# A minibinder for a DUF3368 protein from Hanamia caeni

An arginine flanked by leucines and glycines marks the binding site on this target, a DUF3368 domain-containing protein from Hanamia caeni. The sequence may represent just one domain.

Target: MVVVSDTSPVVCLIHLKQTNLLEKLFAQVLIPHSVYKELLQSDIIDNYFLHQNPFFKIKNPVNTAIVKKLGKQLDIGESEAIALSIEEKPEFLLIDESLGREIALQYNLSIKGTLGILLLGKQRKYLSEIKPLIFILQNEINFRIKPSLLQLVLQQANEQ

Starting 84-residue binder: QSSSASASERLAQRAIAMMDSGNVDIAEIRAIMAEQAKEVAYLQEQIEANEGSPELEGLKEQLRKLRSVRGDLRAISYDIYPDQ

In silico complex, binder last:
């Protein structure tokens, strides 16, 4: 199973110290160079990250015209992640940002966000609880989620 | 207030009620999303047609509110209940 990821889901899982969850759920995670550069420039990862996590691979979209078109509304990481997903037809595009998600769906891409990844991780029994992990994201990196939506997530996880 | 704004508010209120109750009918969520997609397209056309008019800011606010609700419904449909 191959996925393409934008920046935010990777940031969230690194912060939770759950990068191994991505390996367990997805055999390969493709990131565009622009996403890798964002992670590196933000000191989220270092130069050894790809060596230490070989299930991550840098891959760039070939169709620069689509990247330019998407760049009219989206940042370069999102634009390249969507363009790459059109070419690769991954199981999911991992993406959290609202406009990026909307545009990805217009291209008939399958999407999954950080909350969906955590729910899947619990369903596959790789995580025992997701409520504390979501709390960490909210309190430490300002991951925003409406209370009613969080209630549905926890209900699906049986963690009310 | 316009008919369109009232219709948008009713769709949003149905979705909010479903979320607040915890009793989500995913087929109804997807039907609401489909109707809202038509309204997004309509509002975008009206915004383009009303450049420089007094109605422009009201139309933009309607679109912003609609997109906010749609973000929640996408999370429900694709992250929380992906298997239908």
């Amino acid at each position: 199973m191959v996925v393409v990821s934008d920046t935010s889901p990777v940031v969230c899982l690194i912060h939770l110290k759950q990068t191994n969850l991505l390996e367990k759920l997805f055999a390969q995670v493709l990131i565009p160079h622009s996403v890798y550069k964002e992670l590196l420039q933000s000191d989220i990862i270092d130069n050894y990250f790809l060596h230490q996590n070989p299930f991550f691979k840098i891959k760039n979209p070939v169709n620069t015209a689509i990247v330019k078109k998407l760049g009219k509304q989206l940042d370069i990481g999102e634009s390249e992640a969507i363009a790459l997903s059109i070419e690769e037809k991954p199981e999911f595009l991992l993406i959290d940002e609202s406009l990026g998600r909307e545009i990805a769906l217009q291209y008939n891409l399958s999407i999954k966000g950080t909350l969906g990844i955590l729910l899947l991780g619990k369903q596959r029994k790789y995580l025992s609880e997701i409520k504390p992990l979501i709390f960490i994201l909210q309190n430490e990196i300002n991951f925003r989620i409406k209370p009613s939506l969080l209630q549905l997530v926890l209900q699906q996880a049986n963690e009310q | 207030q316009s008919s369109s704004a009232s219709a948008s508010e009713r769709l949003a209120q149905r979705a909010i009620a479903m979320m607040d109750s915890g009793n989500v009918d995913i087929a109804e969520i997807r039907a609401i999303m489909a109707e809202q997609a038509k309204e997004v397209a309509y509002l975008q056309e009206q915004i383009e047609a009303n450049e420089g008019s007094p109605e422009l800011e009201g139309l933009k606010e309607q679109l912003r509110k609609l997109r906010s609700v749609r973000g929640d419904l996408r999370a429900i449909s694709y992250d929380i209940y992906p298997d239908q």

All structures and binding outcomes here are computed, and none is measured.

The binder begins with its third helix across the site. Its R74 and Y78 lie against the target's L105, while I76 and I80 meet the target's L152. Its D79 and D72 form salt bridges with the target's R101 and K146, respectively. Each mutant is built on the running best and compared with it.

## 1. D20W, R74Y, I80L, Y81R

With D20W, R74Y, I80L and Y81R in place, the binder is predicted to underperform the starting design. Y74 trades the arginine's hydrogen bond to the target's S98 for one to the backbone of I111. L80 reaches the target's L115 but leaves Q156, as does R81, and W20 settles against S148. The pose shifts, and the binder's G22 and V24 lose their hold, which may outweigh the gains.

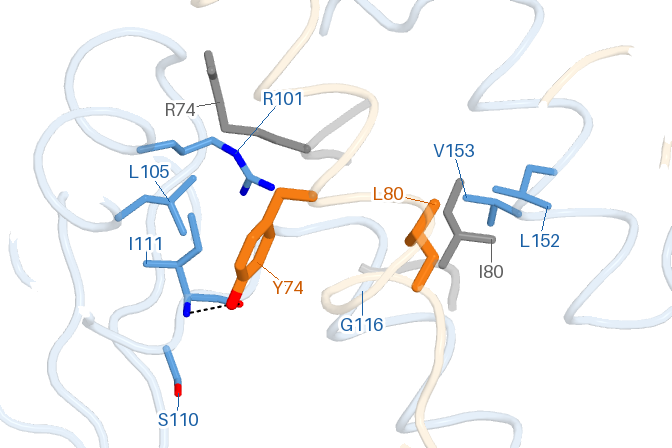
I80L and R74Y near the target's L105, I111, L152 and V153, with old side chains gray, new ones orange and target residues blue. Dashes in these pictures mark polar contacts in a single prediction; a bond that most other predictions lack is treated as absent in the text.

## 2. D20H, S68A, Y78L, I80L

The swaps D20H, S68A, Y78L and I80L hurt predicted binding badly. No reliable pose emerges, so the new contacts are unknown. D20 and S68 only graze the target in the running best, making the other two swaps likelier causes: one removes the ring lying on the target's L105 and I111, and the other reshapes the side chain facing L152 and V153.

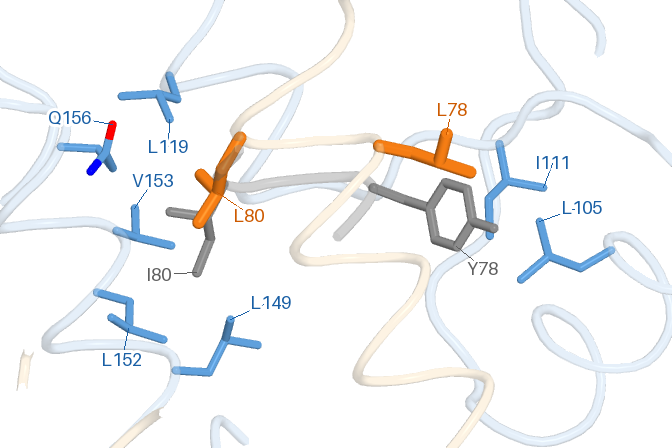
I80L and Y78L with the target's L105, I111, L152 and V153.

## 3. G22V, E57A, S68D

Here G22V, E57A and S68D lower predicted binding sharply, leaving the binder's placement uncertain. G22 sits in a loop and makes a backbone hydrogen bond to the target's Q155. Valine may be unable to adopt that glycine's conformation. E57 and S68 have little or no target contact to lose, though neither swap can be cleared.

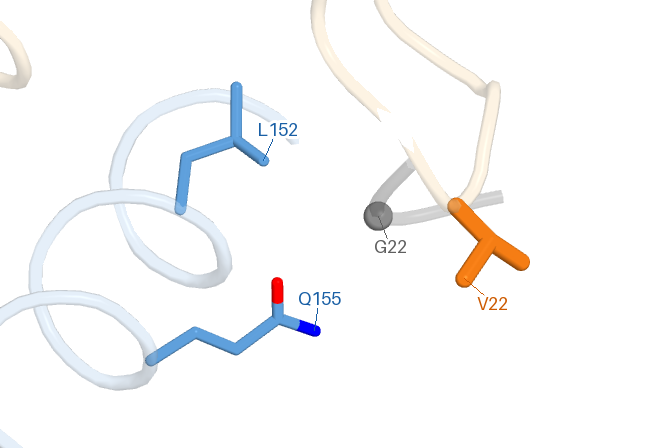
G22V beside the target's L152 and Q155.

## 4. V24F, I76E, I80R, Y81F

The mutant carrying V24F, I76E, I80R and Y81F likely binds far more loosely than the running best, and has no dependable pose. Two isoleucines covering the target's L149, L152 and V153 become charged, and burying charge against such residues is usually costly. The phenylalanines, in loops that touch the target's L152 and Q156, cannot be judged separately.

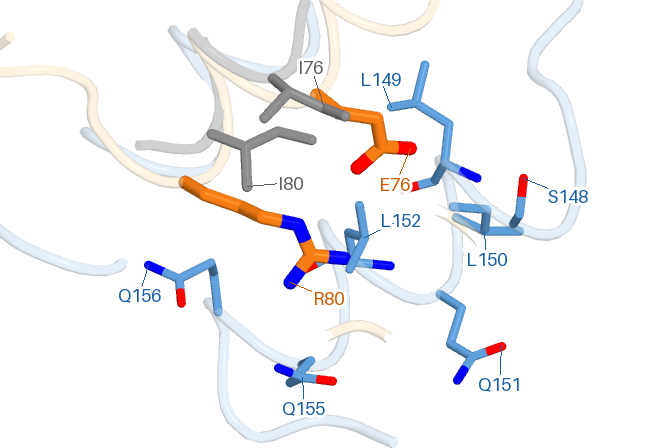
I80R and I76E, laid onto the earlier design's pose, near the target's L149, L152 and Q156.

## 5. R74I, A75L, S77R

With R74I, A75L and S77R in place, the binder is predicted to outperform the running best and replaces it. I74 gives up the hydrogen bond to the target's S98 but stays against E102 and L105. L75 rests on the target's L115 and L149, where alanine offered little. R77 makes no lasting contact.

Elsewhere, the binder's R67 reaches L99, its R70 pairs with E102, and its D79 adds a hydrogen bond to the backbone of G116. Fuller hydrophobic packing is a plausible cause, though no swap is isolated. All three carry forward.

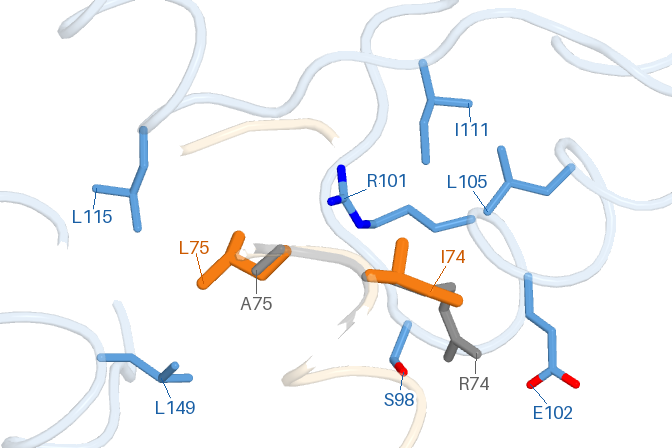
R74I and A75L among the target's E102, L105, L115 and L149.

## 6. R67M, I74R, Y78K

Next come R67M, I74R and Y78K, which greatly hurt predicted binding. M67 loses the arginine's contact with the target's L99 and its salt bridge to E102. The restored R74 bridges to E102 instead, and K78 still touches L105 and I111. Charged side chains probably cover these hydrophobic residues less well than isoleucine and tyrosine, even when the contacts persist.

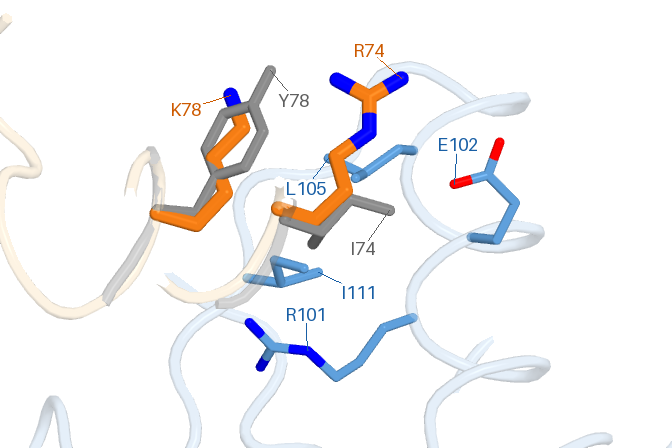
I74R and Y78K near the target's E102, L105 and I111.

## 7. V24W, G71L, I74V, I76A

Here V24W, G71L, I74V and I76A lower predicted binding steeply, with no trustworthy pose. The binder loses bulk against the target's L105 and L149 while gaining it beside L152 and S98. Either crowding or thinner packing could be responsible, and this mutant cannot distinguish them.

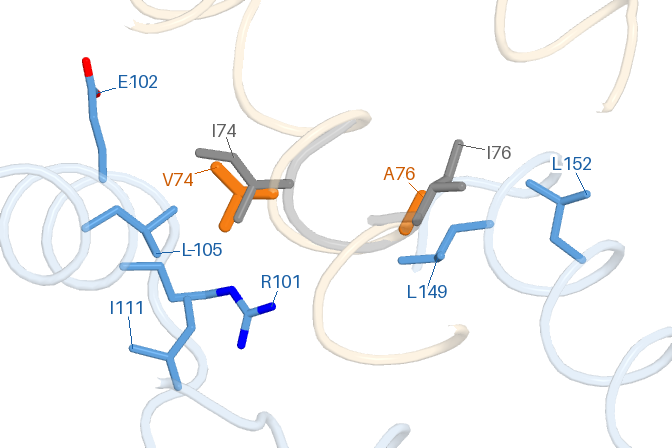
I74V and I76A with the target's L105, L149 and L152.

## 8. I74V, D79E, P82A

With I74V, D79E and P82A, the binder is likely looser than the running best. V74 keeps the target's L105 but falls short of E102, and A82 loses the proline's faint contact with K112. E79 preserves the salt bridge to R101 and the hydrogen bonds to the backbones of G113 and G116, and touches more of the target. However, the binder's R67 loses its L99 contact and E102 bridge, so the longer acid may seat the helix differently.

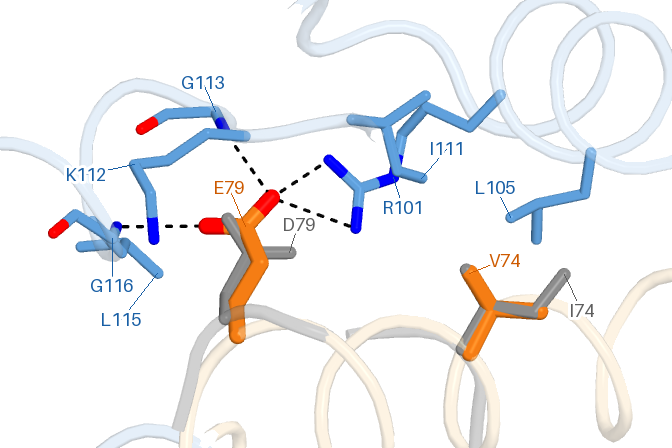
D79E and I74V near the target's R101, L105, G113 and G116.

## 9. R67N, D79N, I80S, Y81G

With R67N, D79N, I80S and Y81G in place, the binder is predicted to fall far below the running best and finds no convincing pose. The asparagines remove the charges that pair with the target's E102 and R101. Serine and glycine strip most of the cover from L152, V153 and Q156. Any of these losses could matter.

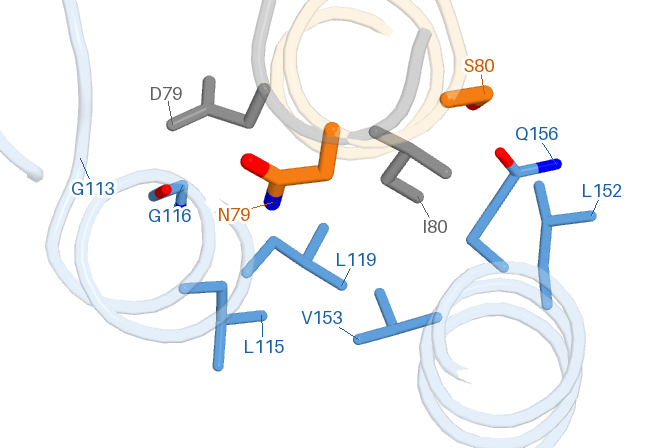
D79N and I80S with the target's G113, G116, L152 and V153.

## 10. V24I, I74A, I80T

Consider V24I, I74A and I80T, which severely hurt predicted binding. I24 keeps the valine's contact with the target's L152, but A74 only brushes R101 and L105. T80 forms a backbone hydrogen bond with Q156 while letting go of L152 and V153. That bond, and a new one from the binder's R67 to the target's Q73, apparently cannot replace the lost hydrophobic packing.

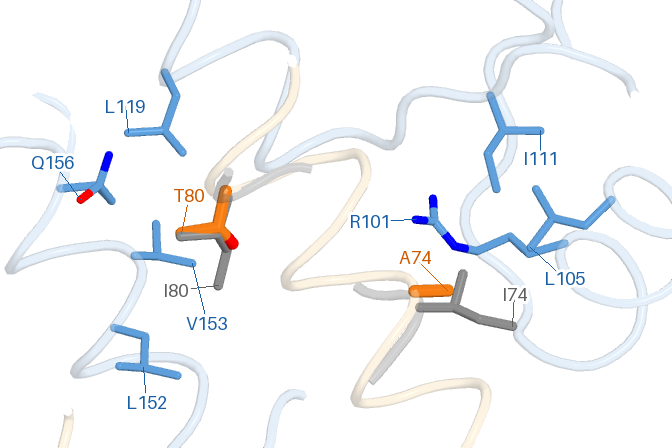
I80T and I74A near the target's L105, L152, V153 and Q156.

## 11. M19I, V24I, S68E, R70H

Here M19I, V24I, S68E and R70H raise predicted binding, giving a new running best. In the first helix, I19 sits against the target's S148 and L149, which methionine only skims in the previous best. I24 stays on L152. E68 forms a salt bridge with K146, joining the binder's D72, while H70 exchanges a bridge to E102 for simple contact. Closer packing and the added acid may both contribute, and all four swaps carry forward.

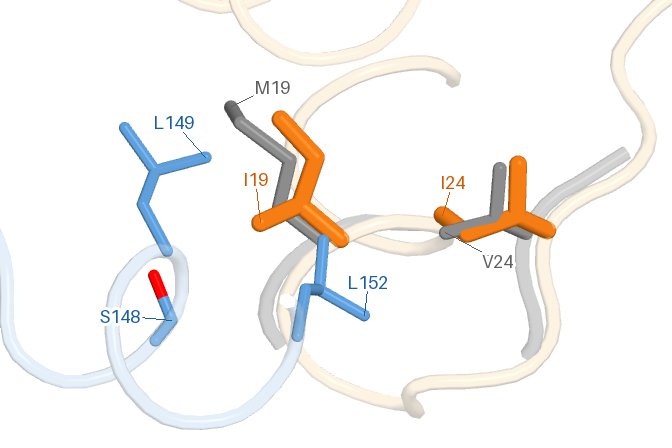
M19I and V24I against the target's S148, L149 and L152.

## 12. V40N, Y78D, I80R

The V40N, Y78D and I80R mutant is likely far looser than the running best, and its pose is unresolved. V40, in the second helix, has only a glancing contact with the target's E102. The likelier problem is charge replacing the side chains that cover two hydrophobic patches, L105 with I111 and L152 with V153.

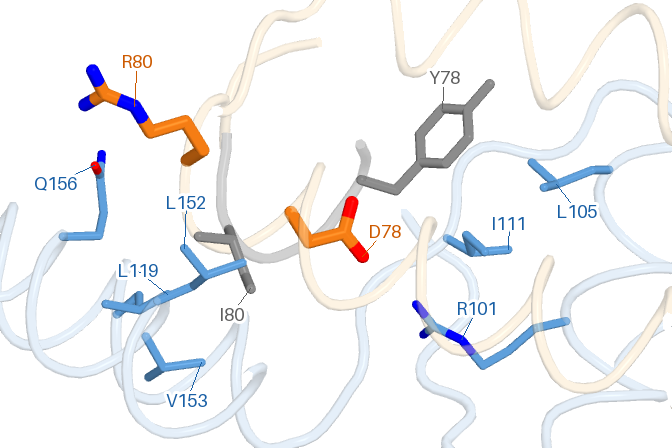
Y78D and I80R, laid onto the earlier design's pose, near the target's L105, I111, L152 and V153.

## 13. R67I, L75I, I76A

With R67I, L75I and I76A in place, the binder is predicted to roughly match the running best, which stays. I67 leaves the target's E102 and lies against S98 and L99. I75 retains L149 but loses L115, and A76 hardly reaches the target.

The salt bridges from the binder's E68 and D72 to K146 also disappear. In their place, its D20 engages K146 and S148, and its Q44 hydrogen-bonds to Q73. These new contacts may offset the losses.

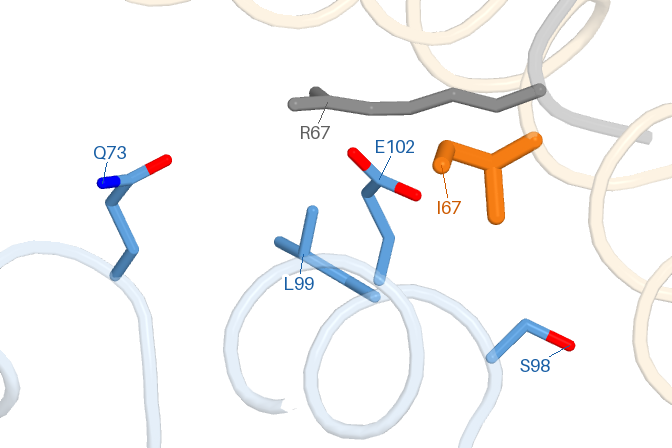
R67I near the target's Q73, S98, L99 and E102.

## 14. S53T, E68D, D83N

The swaps S53T, E68D and D83N leave predicted binding about unchanged and are not kept. D68 still pairs with the target's K146, suggesting that either acid serves here. Loop residues T53 and N83 make no persistent target contact, and N83 gives up only a light touch on Q123. The binder's G22 regains its backbone hydrogen bond to Q155 without a clear net benefit.

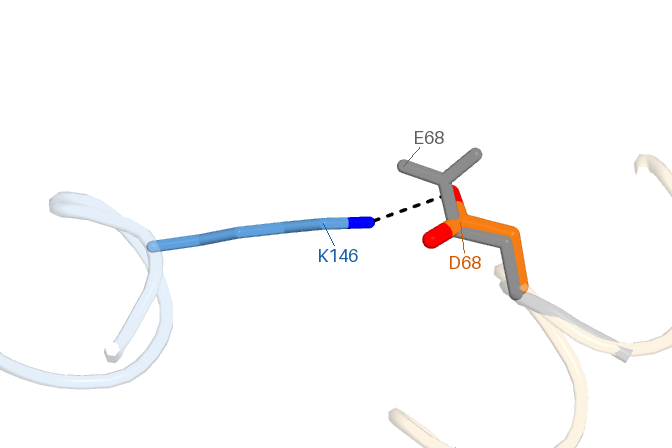
E68D beside the target's K146.

## 15. I19V, I74M, Y78F, I80E

Here I19V, I74M, Y78F and I80E lower predicted binding drastically, and no credible pose remains. The first three swaps preserve hydrophobic character near the target's L149 and L105. I80E replaces the isoleucine on L152 and V153 with an acid, making it the leading suspect, though the milder swaps may contribute.

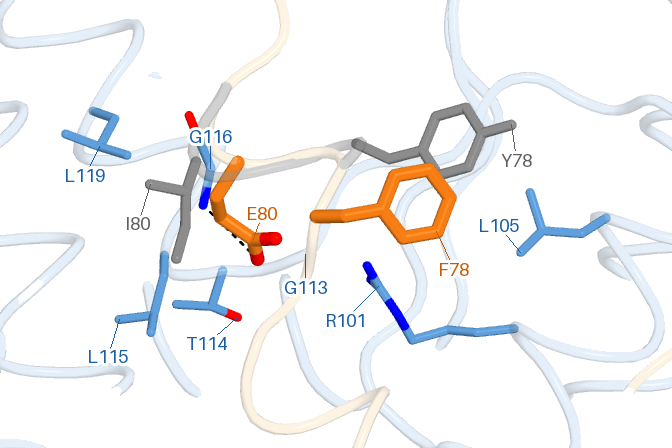
I80E and Y78F with the target's R101, L105, L115 and L119.

## 16. V40E, Y78F, D79P, I80K

With V40E, Y78F, D79P and I80K, the binder is likely far looser than the running best and cannot be placed reliably. Proline removes the acid that engages the target's R101 and may distort the helix. Lysine brings charge to the target's L152 and V153, and E40 could repel E102. The effect of losing the tyrosine hydroxyl is hidden among these changes.

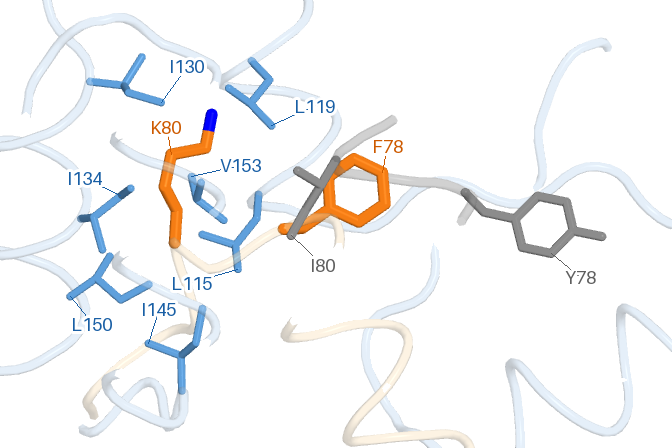
I80K and Y78F, laid onto the earlier design's pose, with the target's L115, L119 and V153.

## What this target wants

The best design is mutant 11, which carries M19I, V24I, S68E, R70H, R74I, A75L and S77R. It is predicted to bind far better than the start, with a confidently modelled interface.

Final binder: QSSSASASERLAQRAIAMIDSGNIDIAEIRAIMAEQAKEVAYLQEQIEANEGSPELEGLKEQLRKLREVHGDLILIRYDIYPDQ

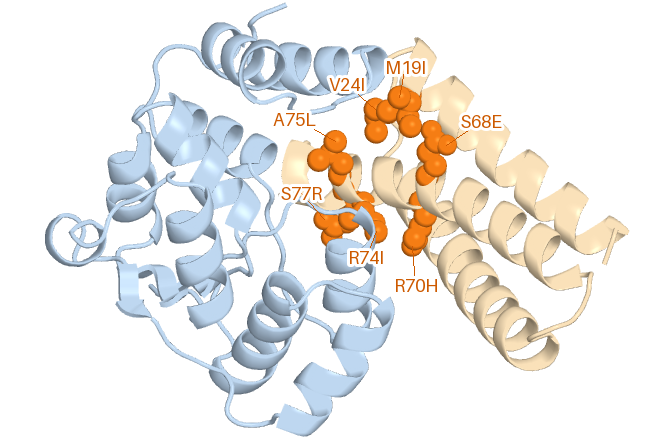
The final complex, with the target pale blue, the binder pale orange and side chains that differ from the start as orange spheres.

The predictions favor a third helix that covers the target's hydrophobic patches with sizeable side chains. The binder's I74 and Y78 cover L105, its L75 meets L115 and L149, and its I80 sits on L152 and V153. Its I19 and I24 extend that cover along L149 and L152. Every mutant that replaces I74, Y78 or I80 fares worse, although always alongside other swaps.

They also favor complementary charges around this core: aspartate at binder position 79 for the target's R101 and glycine backbones, and acids at 68 and 72 for K146. Positions 67, 75 and 76 show some latitude, as do the acids' bridges to K146, when other contacts form.

Above all, the predictions argue against charged side chains at binder positions 78 and 80, smaller ones at 74 and 80, and removing the acid at 79.